# Shaping a minibinder against a DUF218 domain-containing protein

The starting design is a 64-residue minibinder that lays its second and third helices against a DUF218 domain-containing protein from Candidatus Nealsonbacteria.

Target sequence: MLKKLKLLFECFFNWPFCCSIKPEGKVEDADVIIAPSFGQGKNDPGFSNVDIAGYIFIALMELKNLPLILQWEVESVYSSFLKGLEERPTLHTIKTHHQWWKYLDTYEMLSQAKQIMEQEGWSKPVLVAHSWHLWRAKRVLEKMGINPIIPSGLNIISFDSESTQWWTRNWLFWILREIPARLIHFKRGWI

Starting design: MEKLFKKIQAKIDSFPEDEREDQAELFDIVRKYYREVKDSGSSETELRNVQHFVRVVAMILMRQ

Predicted complex (target, then binder):
Amino acid sequence: MLKKLKLLFECFFNWPFCCSIKPEGKVEDADVIIAPSFGQGKNDPGFSNVDIAGYIFIALMELKNLPLILQWEVESVYSSFLKGLEERPTLHTIKTHHQWWKYLDTYEMLSQAKQIMEQEGWSKPVLVAHSWHLWRAKRVLEKMGINPIIPSGLNIISFDSESTQWWTRNWLFWILREIPARLIHFKRGWI
Amino acid sequence: MEKLFKKIQAKIDSFPEDEREDQAELFDIVRKYYREVKDSGSSETELRNVQHFVRVVAMILMRQ
Repeated sequence: MLKKLKLLFECFFNWPFCCSIKPEGKVEDADVIIAPSFGQGKNDPGFSNVDIAGYIFIALMELKNLPLILQWEVESVYSSFLKGLEERPTLHTIKTHHQWWKYLDTYEMLSQAKQIMEQEGWSKPVLVAHSWHLWRAKRVLEKMGINPIIPSGLNIISFDSESTQWWTRNWLFWILREIPARLIHFKRGWI
Repeated sequence: MEKLFKKIQAKIDSFPEDEREDQAELFDIVRKYYREVKDSGSSETELRNVQHFVRVVAMILMRQ
């Protein structure tokens, strides 16, 4: 009961956005990078996913040869980065829900990422996500027994005002959808 | 940081799009700038500069 009350309190009052998730762990200890997508453009991945892919390339490429598990919007940008490289990292793409008619939500994406980690023998991911998405993504992984490394500097990943996913356009729209998303995840035992 | 910012801007302004060696140098300097901004506790202006440079790098790479 105290654990549930604490989590419920954090769901509603750990609302301070990107600021409530502090960097945690050392990127040097990681064996994989996991990056969920954020938003989507009309005919492109959208600027948020460009920022996620760019963050990985600029901030994390110092850890050369880390394998990547990317949701397909991020992967589509990152694959363009790889065209000129002689050495290519191991790349796994998560494209659809295992039930093709269902939306690829955060839980499903991270469940597939866990399965890939188990198959490959990876145990310590760096979680790269939009700062405002980070709390729920981190909690999903923790519920699965995975304690991700949270890198610094994720605040360079912006909202995309042109996203076809209206809730990813700005911080206010995000809050409106994040509240029911956290409730659903909590009720289902995903966080 | 101002020194690295000006160097990056000058390279972007003079950047020959097809020169791989110049691309690699630009990327390394952008990484250096990012690390300095990260270590200094970043102002809003410095954050916007990092975002801009990351997008420039991404756009160069996507043209390939």

The binder's helix 2 runs across the target's F57 and I58, while helix 3 stretches from the target's I156 past D51 to V77 and F81. All structures and changes in binding here come from computer prediction, with nothing measured at the bench. Each step substitutes binder residues in the working design, the best one so far, and is compared with it.

## Step 1: I29L/Q51R

I29 in helix 2 has no steady target contact, while Q51 in helix 3 rests on the target's I156 and hydrogen-bonds to its backbone. What do leucine and arginine do here?

The pair is predicted to improve binding and is carried forward. L29 stays clear of the target. R51 keeps the glutamine's contacts, adding a hydrogen bond to the backbone of the target's N155 and packing against S158. Arginine's reach may suit these backbone groups, but the gain cannot be assigned to either substitution alone.

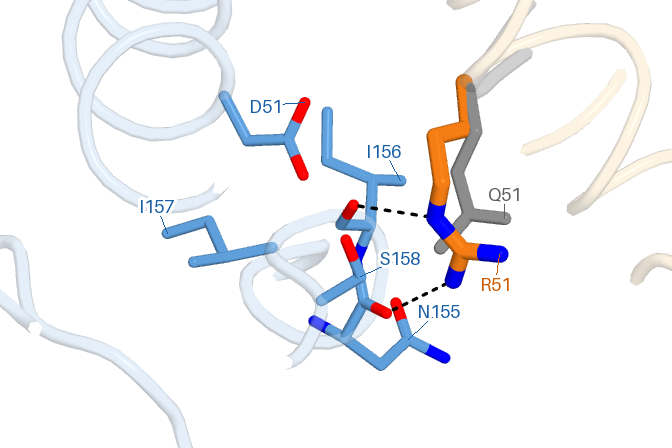
Q51R beside the target's D51, N155, I156 and S158, with the old side chain gray, the new one orange and target residues blue. Here and below, any dashes link polar atoms that lie close in one sampled model; the text follows the consensus of the predictions, so the two can differ.

## Step 2: A58K

A58 in helix 3 sits against the target's F81. What happens when it becomes lysine?

Predicted affinity falls sharply, and the variant is dropped. No reliable pose emerges. A long, charged side chain probably cannot fit where a methyl group meets an aromatic ring.

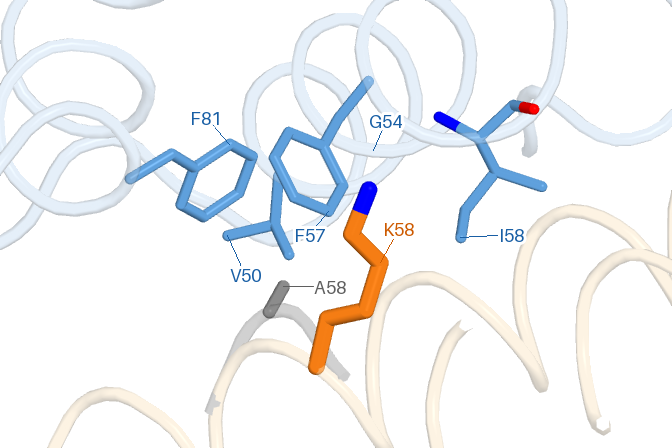
A58K, laid onto the earlier design's pose, with the target's V50, G54, F57, I58 and F81.

## Step 3: Q23L/M62L

Q23 in helix 2 makes no lasting contact, and M62 near the end of helix 3 packs against the target's V77 and S80. How do two leucines fare?

The combination is computed to be unfavorable and is set aside. L23 finds no partner, and L62 only grazes the target's S76 and S80. Other contacts rearrange, with the binder's F27 gaining the target's F81 and its V54 losing the target's G54. Looser packing at position 62 may contribute in this setting.

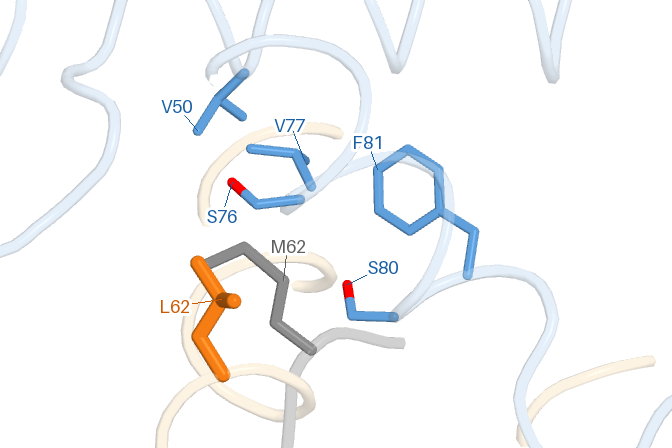
M62L with the target's S76, V77, S80 and F81.

## Step 4: F27M/R55K

F27 in helix 2 packs against the target's F57. R55 in helix 3 lies on the target's F47, forms a salt bridge with D51 and hydrogen-bonds to S158. What follows from methionine and lysine in their places?

Together they are predicted to impair binding severely, and neither is kept. The binder has no dependable placement. Methionine lacks the flat ring, and lysine keeps the charge without arginine's broad hydrogen-bonding tip. Either loss could be responsible.

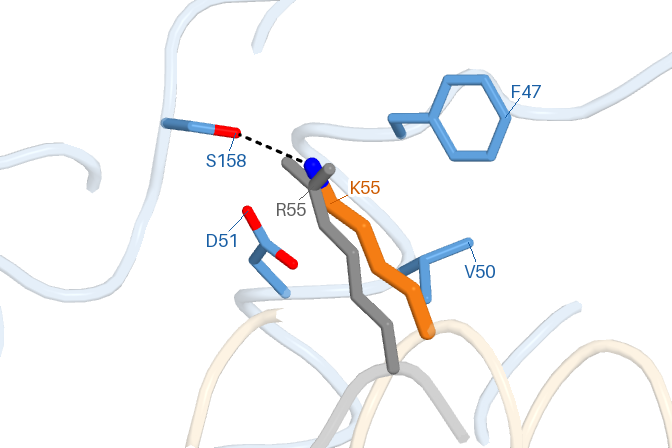
R55K with the target's F47, V50, D51 and S158.

## Step 5: R35H/L61M

R35 in helix 2 forms a salt bridge with the target's E62, and L61 in helix 3 touches the target's F57 and F81. What do histidine and methionine bring?

Predicted affinity falls, so the working design stands. H35 hardly reaches the target's E62, and M61 keeps F81 but leaves F57. Histidine is shorter and mostly uncharged, which likely explains the missing salt bridge, though the reduced packing may also matter.

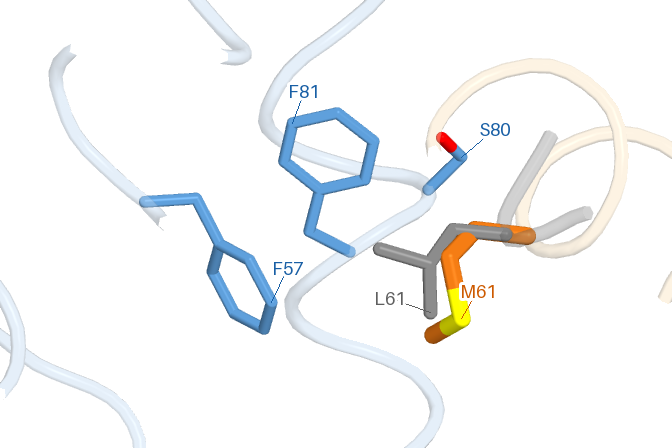
L61M with the target's F57, S80 and F81.

## Step 6: K38R/R55I

K38 in helix 2 just brushes the target's S152, while R55 engages the target's F47, D51 and S158. What is the effect of arginine at 38 and isoleucine at 55?

This pair is computed to be highly unfavorable and is discarded. No trustworthy pose is found. Isoleucine cannot form a salt bridge with the target's D51, making it the likelier cause, although K38R is not tested separately.

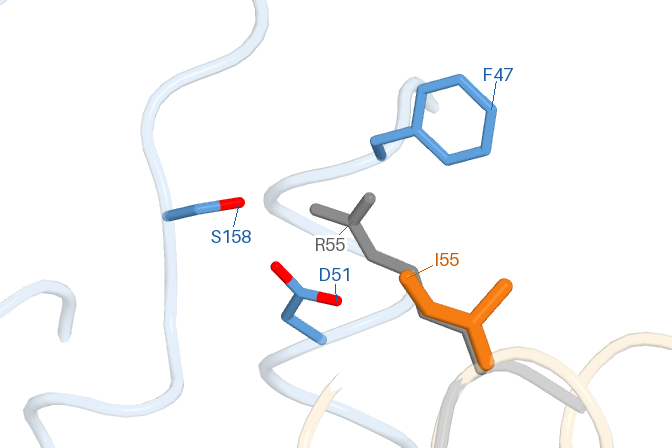
R55I, laid onto the earlier design's pose, with the target's F47, D51 and S158.

## Step 7: D22H/Q23L/V30I

In helix 2, D22 and Q23 have no steady partners, and V30 packs against the target's I58. How does the design respond to changing all three?

Predicted affinity rises, and all three enter the working design. H22 makes no steady contact, I30 stays on the target's I58, and L23 now rests on the target's K83 and G84. The binder's F27 gains the target's F81, while its V57 and L61 lose the target's F57. Extra nonpolar packing along helix 2 is a plausible reason, but the same leucine made no contact in step 3, so its neighbors seem to matter.

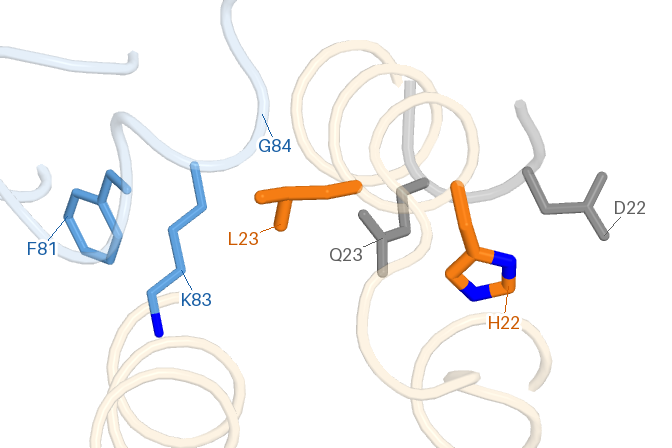
Q23L and D22H with the target's F81, K83 and G84.

## Step 8: D18G/M62L

D18, in the loop before helix 2, is away from the interface, and M62 now packs against the target's P45 and V77. What comes of glycine and leucine at these sites?

The change is computed to be favorable, and both are retained. G18 has no steady contact, and L62 keeps both of methionine's partners. The binder's L47 picks up the target's N155 and I156, while its R55 loses the hydrogen bond to the target's S158. Glycine may ease the turn, or leucine may sit better than in step 3. The contacts do not settle which.

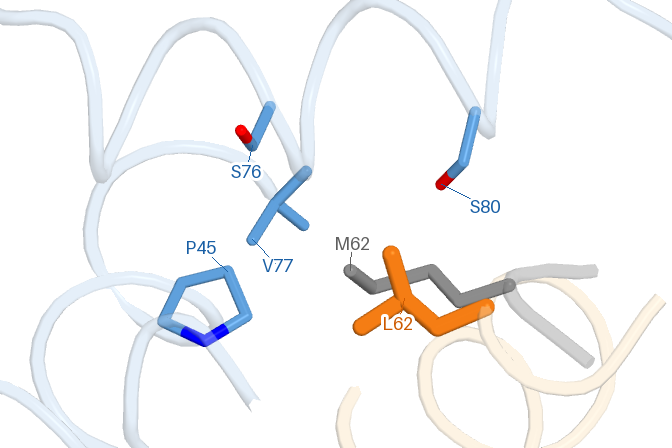
M62L with the target's P45, S76, V77 and S80.

## Step 9: D39E/V54I

D39 in helix 2 has no regular partner, and V54 in helix 3 lightly touches the target's V50, G54, I58 and F81. What does an extra carbon on each do?

Predicted affinity is essentially unchanged, and the pair is not adopted. E39 remains free, while I54 packs against the target's V50, G54 and I58. There appears to be room for isoleucine, but closer packing brings no evident benefit.

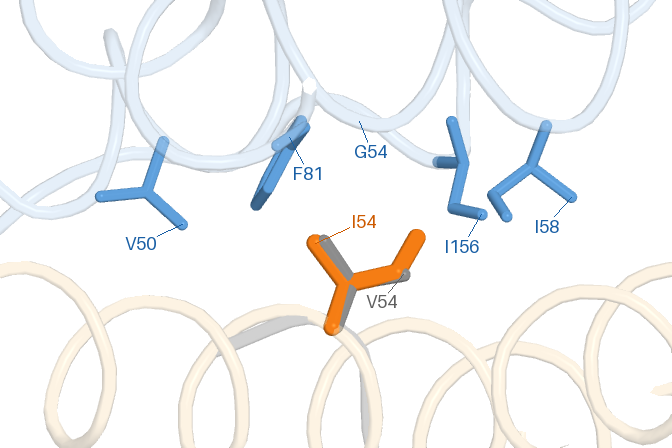
V54I with the target's V50, G54, I58, F81 and I156.

## Step 10: F27I/R55Y

F27 now lies against the target's F57, I58 and F81. R55 packs on the target's F47 and V50 and pairs with D51. How do isoleucine and tyrosine compare?

They are predicted to impair binding greatly and are left behind. The complex has no convincing pose. Isoleucine probably covers less of the hydrophobic patch, and tyrosine offers the target's aspartate no positive charge. Their shares cannot be separated.

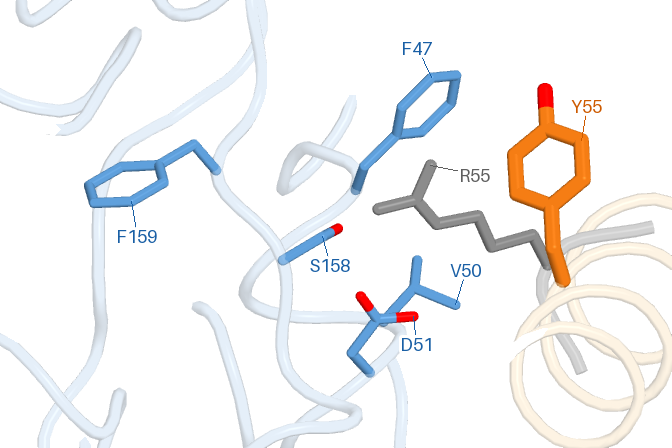
R55Y with the target's F47, V50, D51, S158 and F159.

## Step 11: Y34F/R51S

Y34 in helix 2 rests on the target's I58 and A59. R51 packs against the target's D51, I156 and S158 and hydrogen-bonds to the backbone of N155 and I156. What happens with phenylalanine and serine?

Predicted affinity falls steeply, and the working design is unchanged. F34 keeps its partners and adds the target's Y55 and I156, but S51 makes only a hydrogen bond to the target's D51. The salt bridge from the binder's R35 also disappears. Serine is probably too short to reach the target's backbone, though removing the tyrosine hydroxyl may have its own cost.

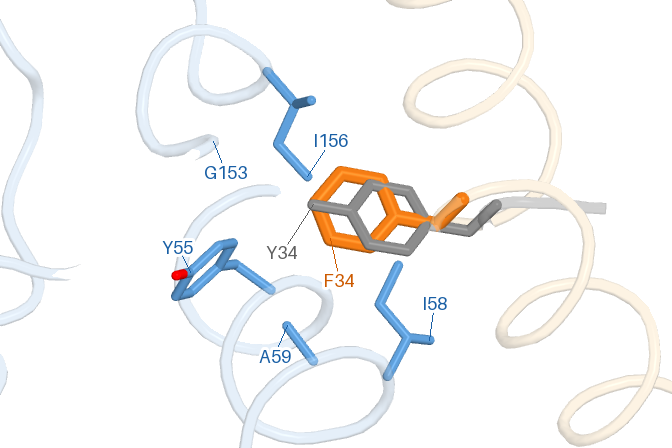
Y34F with the target's Y55, I58, A59, G153 and I156.

## Step 12: E19D

E19, in the loop before helix 2, makes no steady target contact. What does shortening it to aspartate do?

This substitution is predicted to improve binding and joins the working design. D19 has no steady contact either, and the binder's L47 loses the target's N155 and I156. The contacts do not explain the gain. Aspartate often stabilizes the start of a helix, but that is conjecture here.

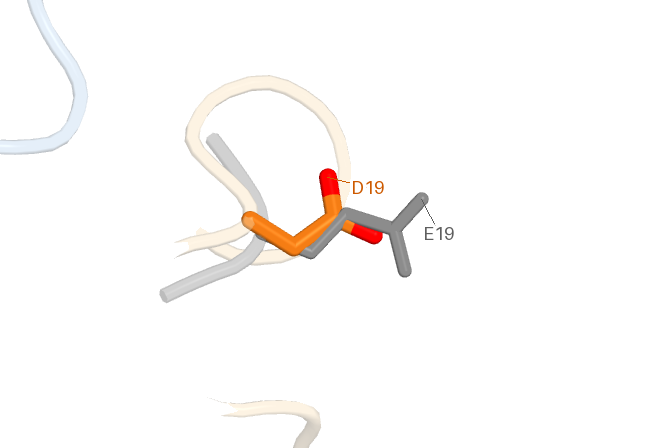
E19D, with no target residue close enough to be drawn.

## Step 13: F27R/R31K

F27 covers the target's F57, I58 and F81. One turn along, R31 packs against the target's F57 and I58 and hydrogen-bonds to the F57 backbone. Where do arginine and lysine lead?

The pair is computed to be strongly unfavorable and is dropped. The binder shifts, with R27 touching the target's F57 and L85, and K31 keeping only I58. The binder's R35 loses its salt bridge. A charge on the hydrophobic patch and the missing backbone hydrogen bond could both contribute.

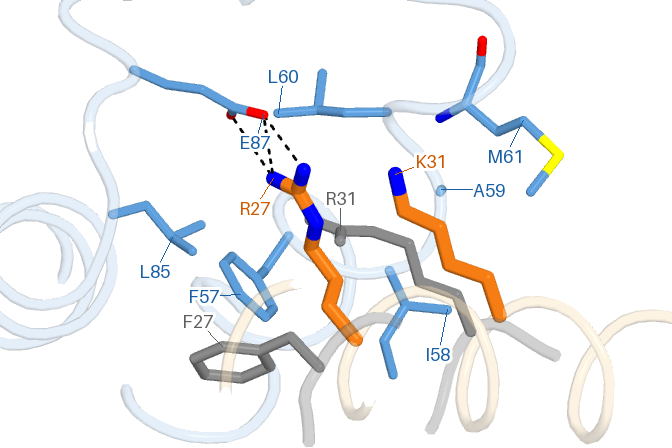
F27R and R31K with the target's F57, I58, A59 and L85.

## Step 14: A24L/L61E

A24 in helix 2 skims the target's G84. L61 packs against the target's S80 and F81 and has a backbone hydrogen bond with K83. How are leucine and glutamate received?

Predicted affinity falls by a wide margin, so neither stays. L24 reaches the target's L85, but E61 scarcely touches S80 and K83 and leaves F81. The binder's L23 also comes away from the target. Glutamate likely suits the aromatic surface poorly, and added bulk at 24 may displace helix 2.

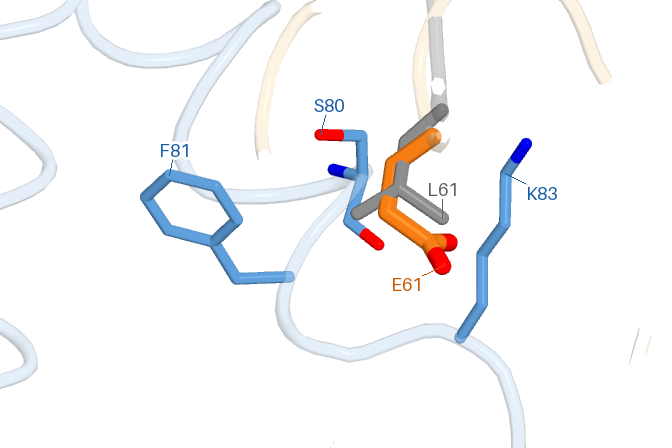
L61E with the target's S80, F81 and K83.

## Step 15: R51Q

R51 lies along the target's D51, I156 and S158, bonding to the backbone of N155 and I156. What does restoring the original glutamine do?

Predicted affinity holds about level, and arginine remains. Q51 hydrogen-bonds to the target's D51, S158 and I156 backbone. A long polar side chain appears sufficient without the charge, which cautions against crediting arginine alone for step 1.

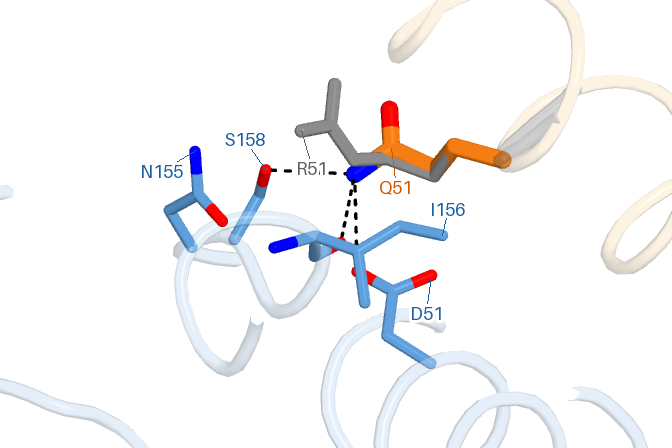
R51Q with the target's D51, N155, I156 and S158.

## Step 16: R20Q/L62F

R20 in helix 2 packs against the target's G84 and E86, and L62 against the target's P45 and V77. What changes with glutamine and phenylalanine?

These substitutions are predicted to impair binding heavily and are not kept. Q20 moves to the target's K83, packing against it and bonding to its backbone, while F62 keeps leucine's partners. Losing a positive charge near the target's E86 or fitting a bulkier ring may be costly, but the contacts give no clear answer.

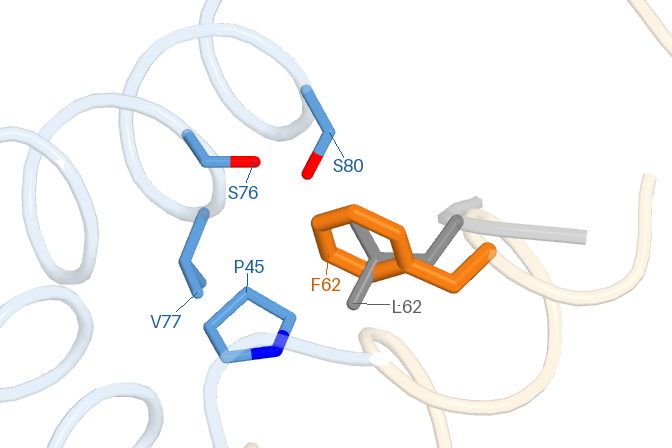
L62F with the target's P45, S76, V77 and S80.

## The resulting design

The best design is the one from step 12, carrying D18G/E19D/D22H/Q23L/I29L/V30I/Q51R/M62L. It is predicted to bind far better than the start, with a confidently modelled interface.

Final design: MEKLFKKIQAKIDSFPEGDREHLAELFDLIRKYYREVKDSGSSETELRNVRHFVRVVAMILLRQ

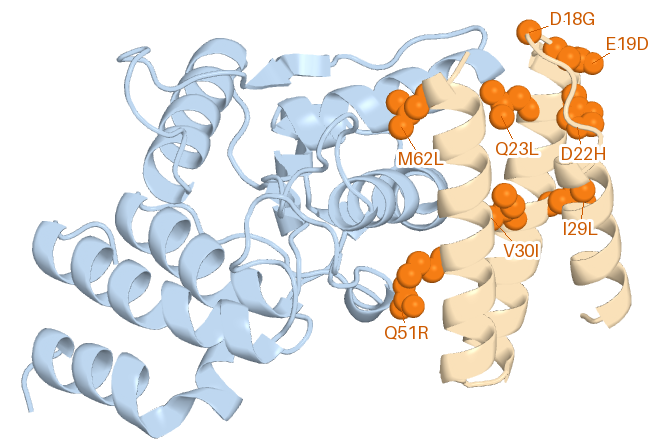
The whole final complex, with the target pale blue, the binder pale orange and side chains that differ from the start as orange spheres.

## What this target wants from a binder

The predictions favor nonpolar cover for the target's F57, I58 and F81, supplied by the binder's F27, I30, Y34, L61 and a small A58. At the edges, they favor binder leucines at 23, against the target's K83 and G84, and at 62, against P45 and V77, although these two leucines appear in gains only alongside certain other substitutions.

Around that core, the favored binder has R55 paired with the target's D51, R35 with the target's E62, R31 at the target's F57 backbone and R20 near the target's E86. Binder position 51 takes arginine or glutamine, both able to reach the target's I156 backbone. Changes in the loop before helix 2 can also raise predicted affinity without touching the target.

The predictions argue against charged side chains at binder positions 27, 58 and 61, a short one at 51, and replacing F27 or R55. Only the lysine at 58 is tested alone, so the other warnings rest on paired substitutions.